# Nanobody mutations against a ribosomal L7Ae/L30e/S12e/Gadd45 family protein

The target is a ribosomal L7Ae/L30e/S12e/Gadd45 family protein from Eubacteriales.

Target sequence: MQKNKLLSMLGIAKRAGALSMGHDAAVNSLFSKKAEAIVLACDVSQRAERDMRILAEKHGSGVCVFRADITMEEIFLACGYKAGILAVCNPEFSKKIISLINE

Starting nanobody, numbered sequentially along the chain: QVQLQESGGGLVQAGDSLRLSCTTSGSISRFATLGWFRQAPGEEREFGASISWFGSTYYADSVKGRFTISRDNAKNTVYLQMNSLKAEDTAVYYCAASYAYSPSIEKYVAYWGQGTQVTVSS

Here is the predicted structure of the unmutated complex.
């Protein structure tokens, strides 16, 4: 994982309006078919993680759920908003974010 | 950088058991999924088994009921217990770590091990 580049890209995606942050925003993005990927902070609760996996499977055909090695505090510092659940709502940002997670 | 190191491969007879181990250079708690893939000569690498961070396990149909995946978080190790081995199980076995909860999708593997050879003679 390219952690610093990932956090920087999340900040850029947030400013570009391509990042839905928090449980309700991510759920809305799945139902509206805007979510391309779900990213979970490594310190989310087991319940939050399970709920998002189930919802993405049921309503987000083809949406993959990632557990990134980033904390909610690190997300806050990069994006200006603290959340453990992120939906990436843009195909090009999604490809780049997934690449940075897996590099 | 995370390094994965497999051990426990070797030459065995059909019907035998082997236990593979994969040790990580860091905490395995940082991954969503840990697993094993295998590649037989002349074939593409295929999914074998995986275990999620919260303990869910998944198996390819070809190994279900014979192979068991497990992990020991304190030792940063994932295991593959292989029972009732067949000649068809001959392959290089690769440990894999992923940040994705899609354990059978090779394209989301973040780190691969070097591989360990398992050879099952009839």
């Amino acid at each position: 994982m390219q952690k610093n580049k990932l956090l920087s890209m999340l900040g850029i995606a947030k400013r570009a309006g391509a990042l839905s942050m928090g449980h309700d925003a991510a759920v809305n993005s799945l139902f509206s078919k805007k979510a391309e990927a779900i990213v979970l902070a490594c310190d989310v609760s087991q319940r939050a993680e399970r709920d998002m996996r189930i919802l993405a499977e049921k309503h987000g055909s083809g949406v993959c759920v990632f557990r990134a090695d980033i904390t909610m505090e690190e997300i806050f510092l990069a994006c200006g908003y603290k959340a453990g659940i992120l939906a990436v709502c843009n195909p090009e940002f999604s490809k780049k974010i997934i690449s940075l997670i897996n590099e | 950088q995370v390094q994965l190191q497999e051990s426990g491969g070797g030459l065995v007879q059909a019907g035998d058991s082997l236990r593979l181990s994969c040790t990580t250079s860091g905490s395995i708690s940082r991954f969503a999924t840990l697993g094993w893939f295998r590649q037989a000569p002349g074939e593409e690498r295929e999914f074998g088994a995986s275990i999620s961070w919260f303990g869910s396990t998944y198996y390819a149909d070809s190994v279900k009921g014979r192979f068991t995946i497990s992990r020991d978080n304190a030792k940063n190790t994932v295991y593959l217990q292989m029972n009732s081995l067949k000649a068809e199980d001959t392959a290089v076995y690769y440990c894999a770590a992923s940040y994705a909860y899609s354990p059978s999708i090779e394209k989301y593997v973040a780190y691969w091990g070097q591989g360990t050879q398992v050879t099952v003679s009839s």

All structures and binding outcomes here are computed predictions, not measurements.

Round 1. The binder mutation F to D at position 31, in CDR1, is predicted to weaken binding greatly. In the starting design, which is the first parent sequence, F31 makes a backbone hydrogen bond to target R67; with D31, the model cannot place the nanobody reliably. A backbone bond does not require phenylalanine, so the cost may come from losing a ring that supports the loop, or from adding a negative charge near target D69.

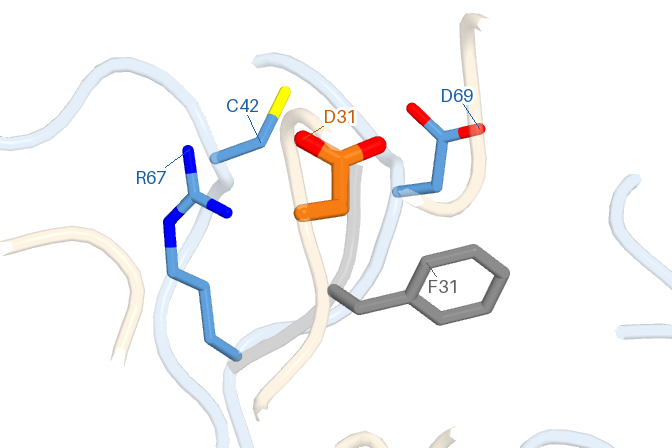
F to D at position 31, overlaid on the parent pose, with the old side chain gray, the new one orange and target C42, R67 and D69 blue. The close-ups each come from a single predicted structure, whose polar contacts are dashed; only those that persist from model to model count as bonds in the text.

Round 2. Two CDR3 mutations, Y to W at position 101 and S to L at position 102, come out far behind in the prediction. Binder Y101 pairs its backbone with target V65, hydrogen-bonds to E49 and lies against E49, R53, V65 and R67, while binder S102 only grazes target C64. The variant has no dependable binding pose. Larger side chains may disturb the pairing with the target strand, but neither mutation is tested alone.

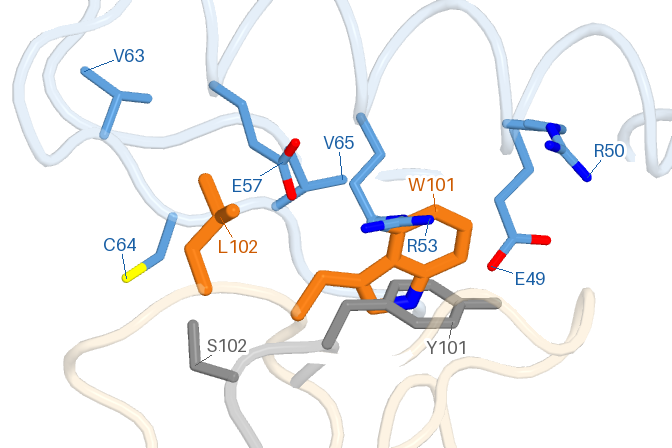
Y to W at position 101 and S to L at position 102, with target E49, R53, C64 and V65 among the residues shown.

Round 3. With R to K at position 30 in CDR1 and A to T at position 110 in CDR3, computed binding goes down. Binder K30 keeps the arginine's packing and salt bridge with target D69 and adds a backbone hydrogen bond to target R67. Binder T110 rests on target N102, as the alanine does. These contacts do not explain the decline.

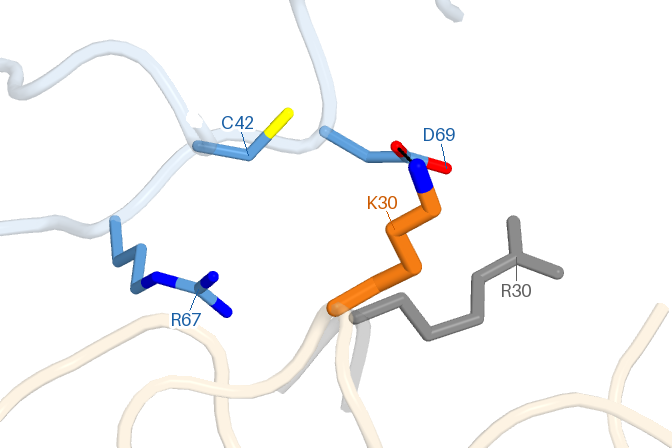
R to K at position 30, beside target C42, R67 and D69.

Round 4. Combining S to L at position 29 in CDR1 with W to Y at position 53 in CDR2 is expected to hurt binding badly. Both original residues meet target R67, S29 through a backbone hydrogen bond and W53 through packing. The mutated nanobody finds no convincing placement, so there are no new contacts to show which mutation is responsible.

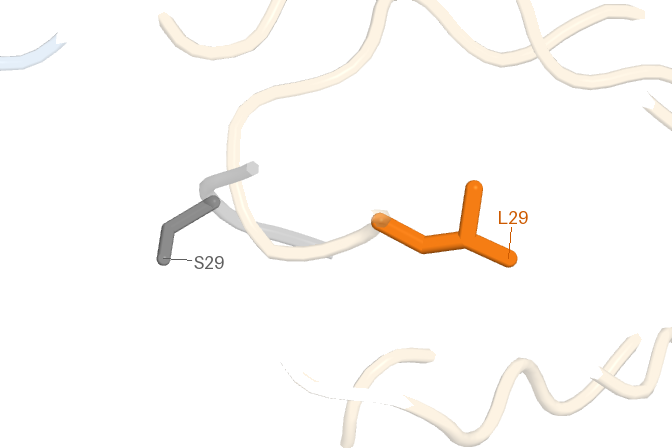
S to L at position 29, overlaid on the parent pose, with no target residue near enough to draw.

Round 5. S to A at position 29 and A to Q at position 110 make the nanobody much less likely to bind, by the model. Binder A29 retains the backbone hydrogen bond to target R67, and Q110 still touches target N102. Elsewhere, binder R30 loses its packing and salt bridge with target D69, and F31 loses its bond to R67. Binder Y99 gains contact with target N102, and Y101 with target L40 and F66, but this apparently does not make up for a looser CDR1.

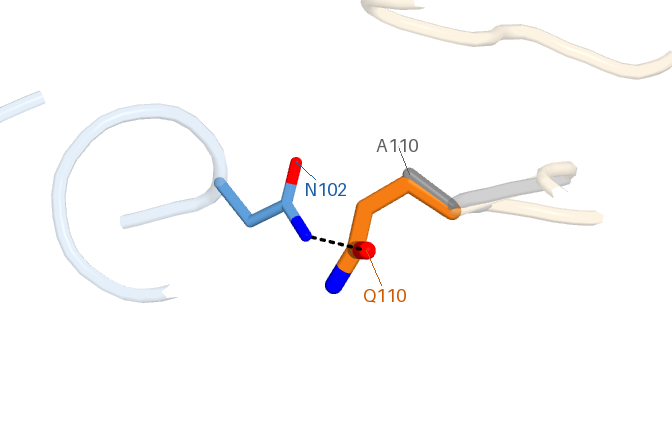
A to Q at position 110 next to target N102, with the parent binder overlaid on the new pose.

Round 6. Y to M at position 111, at the end of CDR3, is predicted to weaken binding. The tyrosine hydrogen-bonds to the backbone of target M1, whereas the new methionine makes no lasting target contact. The backbone bond from binder F31 to target R67 also disappears. Methionine has no hydroxyl to donate a hydrogen bond, which plausibly costs the loop an anchor.

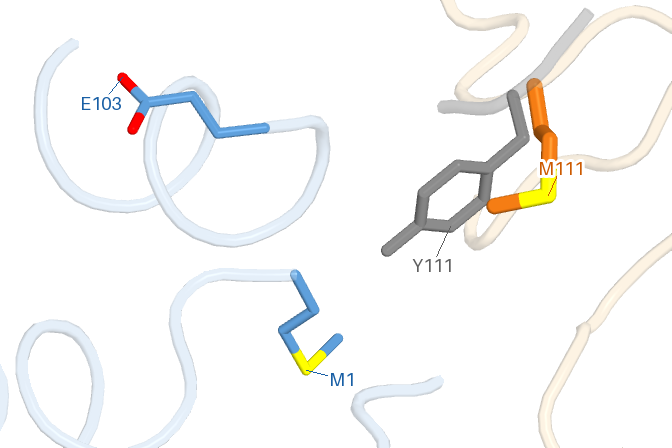
Y to M at position 111, with target M1 and E103.

Round 7. Computed binding falls with Y to T at position 99 in CDR3. Threonine keeps the backbone pairing with target R67 and the contact with I101, and adds a hydrogen bond to N102, but lacks the tyrosine's packing against M1 and R67. Binder R30 trades its salt bridge with target D69 for bonds to the backbone of target I101 and E103. Binder Y101 gains contact with target L40 and loses its hydrogen bond to E49. The large ring at position 99 may help hold these neighbors in place.

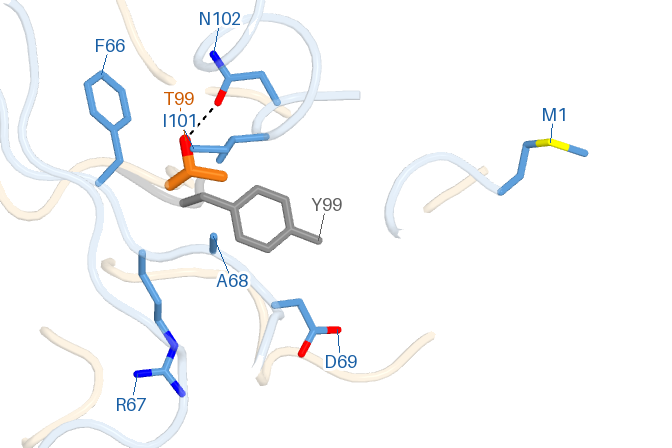
Y to T at position 99, among target residues including M1, R67, I101 and N102.

Round 8. W to Q at position 53 together with Y to F at position 101 leaves predicted binding about the same, and the parent sequence is kept. Binder Q53 hydrogen-bonds to target R67 in place of the tryptophan's packing. Binder F101 keeps the backbone pairing with target V65, loses the E49 hydrogen bond and R53 contact, and picks up L40 and F66. Binder R30 leaves target D69 and replaces F31 in bonding to R67, while binder Y99 gains contact with target N102. The gains and losses seem to cancel.

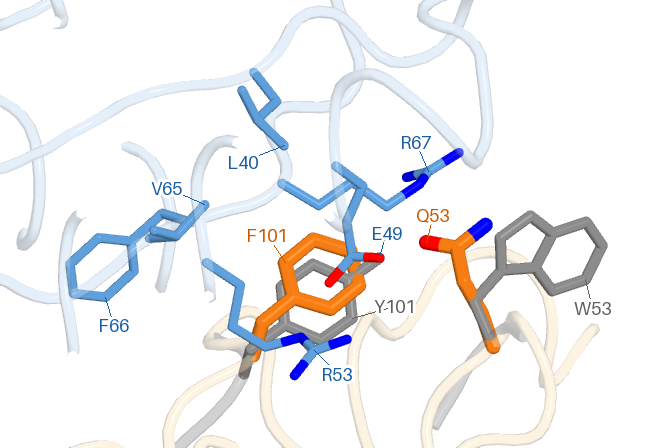
Y to F at position 101 and W to Q at position 53, with target L40, E49, R53, V65, F66 and R67.

Round 9. R to Y at position 30 sends computed binding sharply down. The tyrosine still lies against target D69 and makes a backbone hydrogen bond to target R67, while binder F31 loses its own. A neutral ring cannot form the arginine's salt bridge, which suggests that it is a poor substitute for a flexible, positive side chain beside this aspartate.

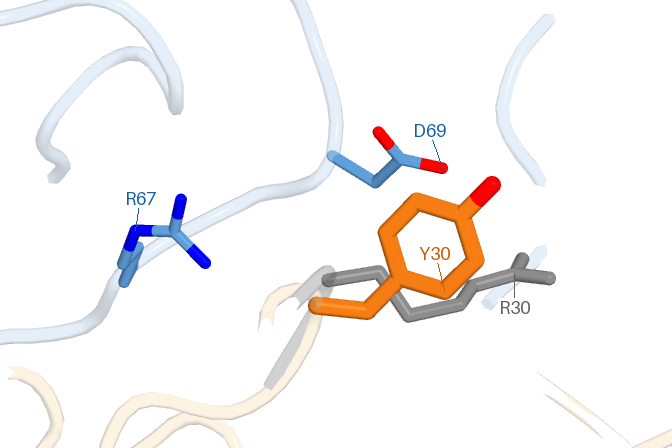
R to Y at position 30, with target R67 and D69.

Round 10. The variant with R to A at position 30 and F to H at position 54, in CDR2, is far less likely to bind, by the model. In the parent sequence, R30 forms the salt bridge with target D69 and F54 sits against target Q46 and E49. No trustworthy pose emerges after the mutations. Removing the charge, making position 54 more polar, or both could be the cause.

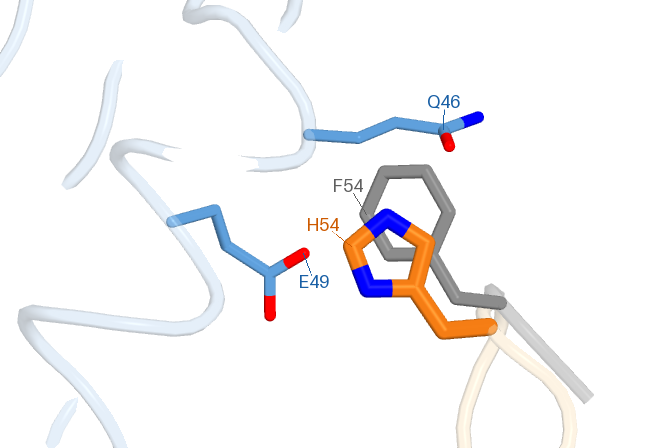
F to H at position 54, beside target Q46 and E49.

Round 11. F to R at position 54 and A to L at position 100, in CDR3, are predicted to weaken binding severely. Binder F54 covers target Q46 and E49, and A100 fits against target F66, but the variant's placement is too uncertain to assign contacts. Position 100 lies between the two binder residues that pair with the target strand, so leucine may crowd it. Arginine at 54 might also be repelled by target R50 and R53; this round cannot separate the two effects.

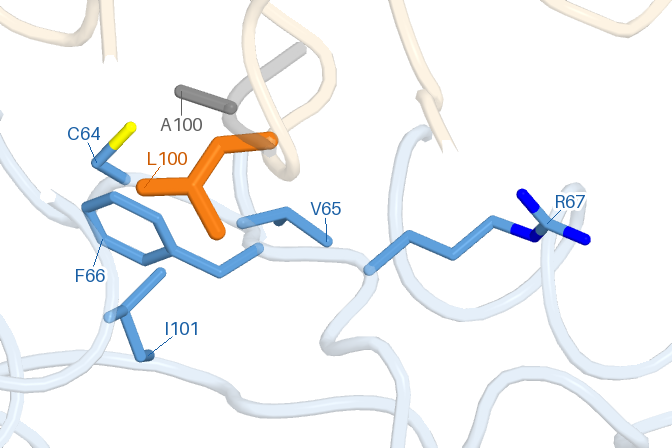
A to L at position 100, overlaid on the parent pose, with target C64, V65, F66, R67 and I101.

Round 12. Y to L at position 99 comes out far behind in the prediction. The tyrosine contacts target M1, R67 and I101 and pairs its backbone with R67; with leucine, the model settles on no reliable complex. Hydrophobicity alone appears insufficient here, and the reach and flat shape of the ring probably matter.

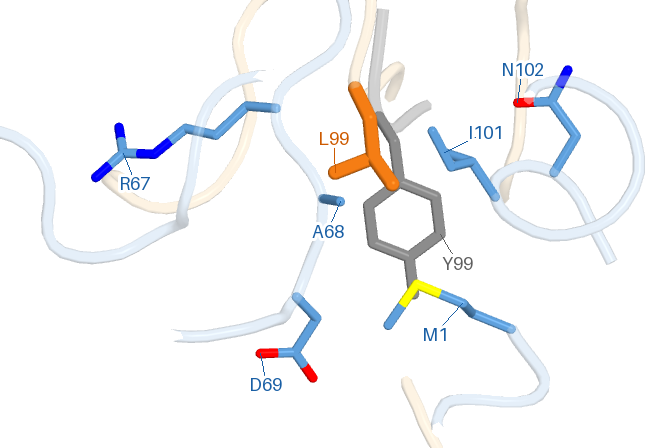
Y to L at position 99, with target residues including M1, R67, I101 and N102.

Round 13. S to E at position 29 and W to H at position 53 are predicted to strengthen binding, and both enter the parent sequence. Binder E29 keeps the backbone hydrogen bond to target R67. Binder H53 lies against R67 as the tryptophan does and also hydrogen-bonds to it, while another backbone bond to R67 shifts from binder F31 to R30. A small polar ring may suit this arginine, and the glutamate may add favorable charge, although it forms no salt bridge. Neither mutation can be credited alone.

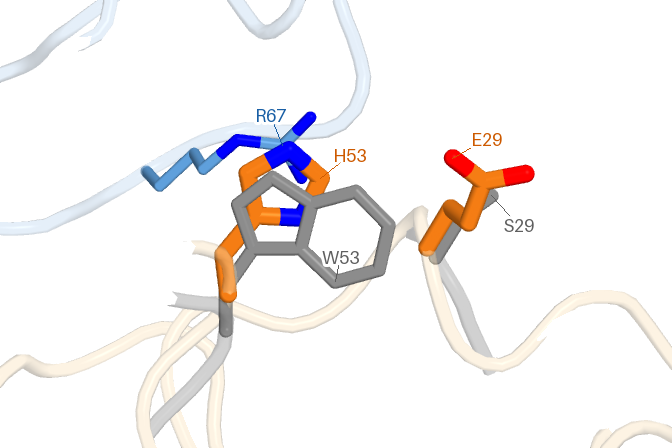
W to H at position 53 and S to E at position 29, with target R67.

Round 14. In CDR3, Y to R at position 99 and Y to L at position 108 are expected to hurt binding relative to the new parent sequence. Binder R99 keeps the pairing with target R67 and the I101 contact and bonds to the I101 backbone, but no longer touches M1. Where binder Y108 spans target C64, F66 and I98, leucine reaches only C64. Binder Y111 gains a bond to the backbone of target N102, and R30 loses its bond to R67. Reduced coverage of nonpolar target surface is a likely reason for the drop.

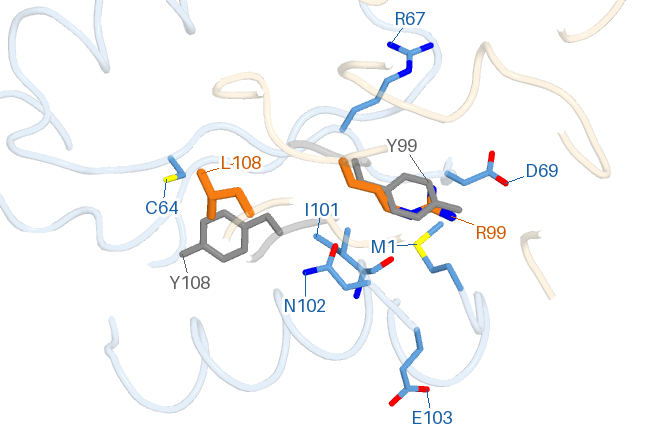
Y to R at position 99 and Y to L at position 108, with target residues including M1, C64, R67 and I101.

Round 15. With S to D at position 56 in CDR2, computed binding goes up, and the mutation is carried forward. The serine only brushes target R53, whereas the aspartate forms a salt bridge with it. This is the sole mutation, so the gain belongs to D56, most likely because its negative charge complements the basic helix face bearing target R50 and R53.

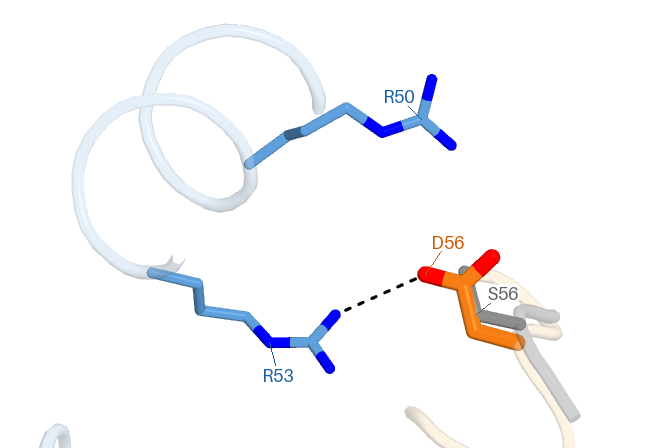
S to D at position 56, with target R50 and R53.

Round 16. F to L at position 54 and S to P at position 102 come out ahead in the prediction and join the parent sequence. Binder L54 keeps the contacts with target Q46 and E49 and adds packing and a backbone hydrogen bond with R50. Binder P102 just grazes target C64, where the serine has no stable contact. Binder H53 gains packing and a hydrogen bond with target E49, and the backbone bond to target R67 returns from R30 to F31. Packing is lost between binder Y101 and target R67, and between binder S104 and target C64. Leucine may seat CDR2 better on the helix and proline may stiffen CDR3, but their contributions are not separated.

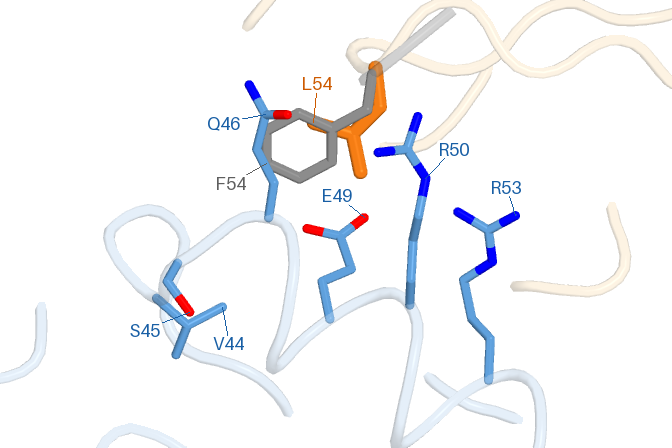
F to L at position 54, with target residues including Q46, E49, R50 and R53.

Round 17. R to L at position 30 and P to A at position 102 make binding less likely, by the model, so neither is kept. Binder L30 gives up the salt bridge with target D69 and only skims R67 and D69, while A102 loses the proline's faint contact with target C64. Binder F31 and L54 lose their backbone bonds to the target, and A110 leaves target N102. In exchange, binder Y101 meets target L40 and R67, and S104 meets C64. The missing charge is a plausible cause, as in round 9, though a more flexible CDR3 could contribute.

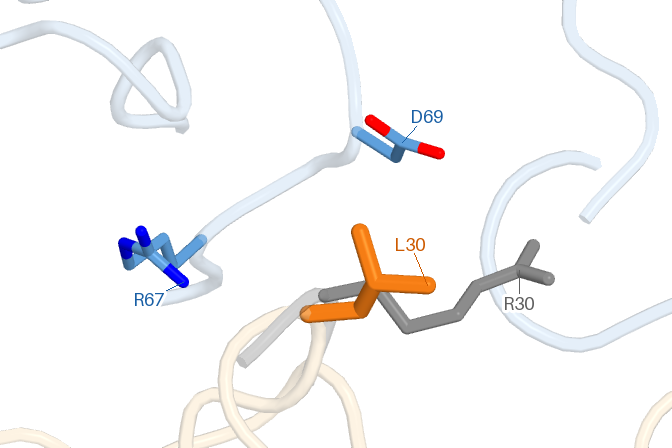
R to L at position 30, with target R67 and D69.

The best design is the parent sequence from round 16, which comes out far ahead of the start in the prediction and has a confidently modeled interface. It carries S to E at position 29, W to H at position 53, F to L at position 54, S to D at position 56 and S to P at position 102.

Final sequence: QVQLQESGGGLVQAGDSLRLSCTTSGSIERFATLGWFRQAPGEEREFGASISHLGDTYYADSVKGRFTISRDNAKNTVYLQMNSLKAEDTAVYYCAASYAYPPSIEKYVAYWGQGTQVTVSS

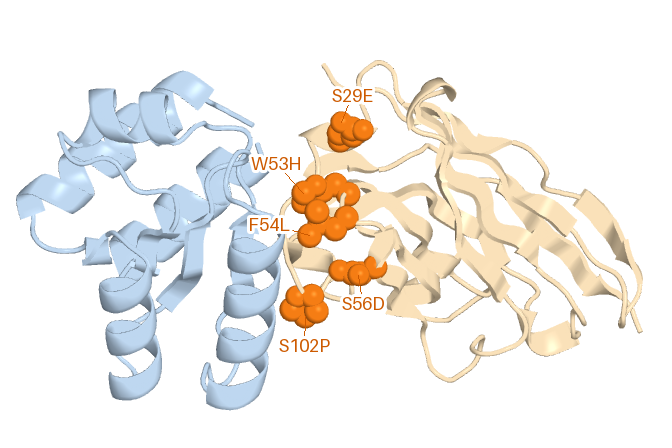
The final complex, with the target pale blue, the binder pale orange and the side chains that differ from the start as orange spheres.

Against this target, the predictions favor a CDR3 that runs along the target strand, with binder positions 99 and 101 pairing backbone to backbone with target R67 and V65. They favor keeping tyrosine at 99 against target M1 and I101, at 108 over C64, F66 and I98, and at 111 for its bond to M1. Position 101 suits tyrosine, with phenylalanine tolerated alongside glutamine at 53. Alanine remains at 100 and 110, although larger residues there are tested only in pairs of mutations.

Around that core, the model prefers complementary charges: arginine at binder position 30 for target D69, and aspartate at 56, which in the final complex bridges to target R50 and R53 while binder Y58 hydrogen-bonds to R53. Glutamate at 29 with histidine at 53 is favored as a pair, as is leucine at 54 with proline at 102. The predictions argue against an uncharged residue at 30, aspartate at 31, nonaromatic replacements at 99 or 111 and, less certainly, bulky substitutions at 100 to 102.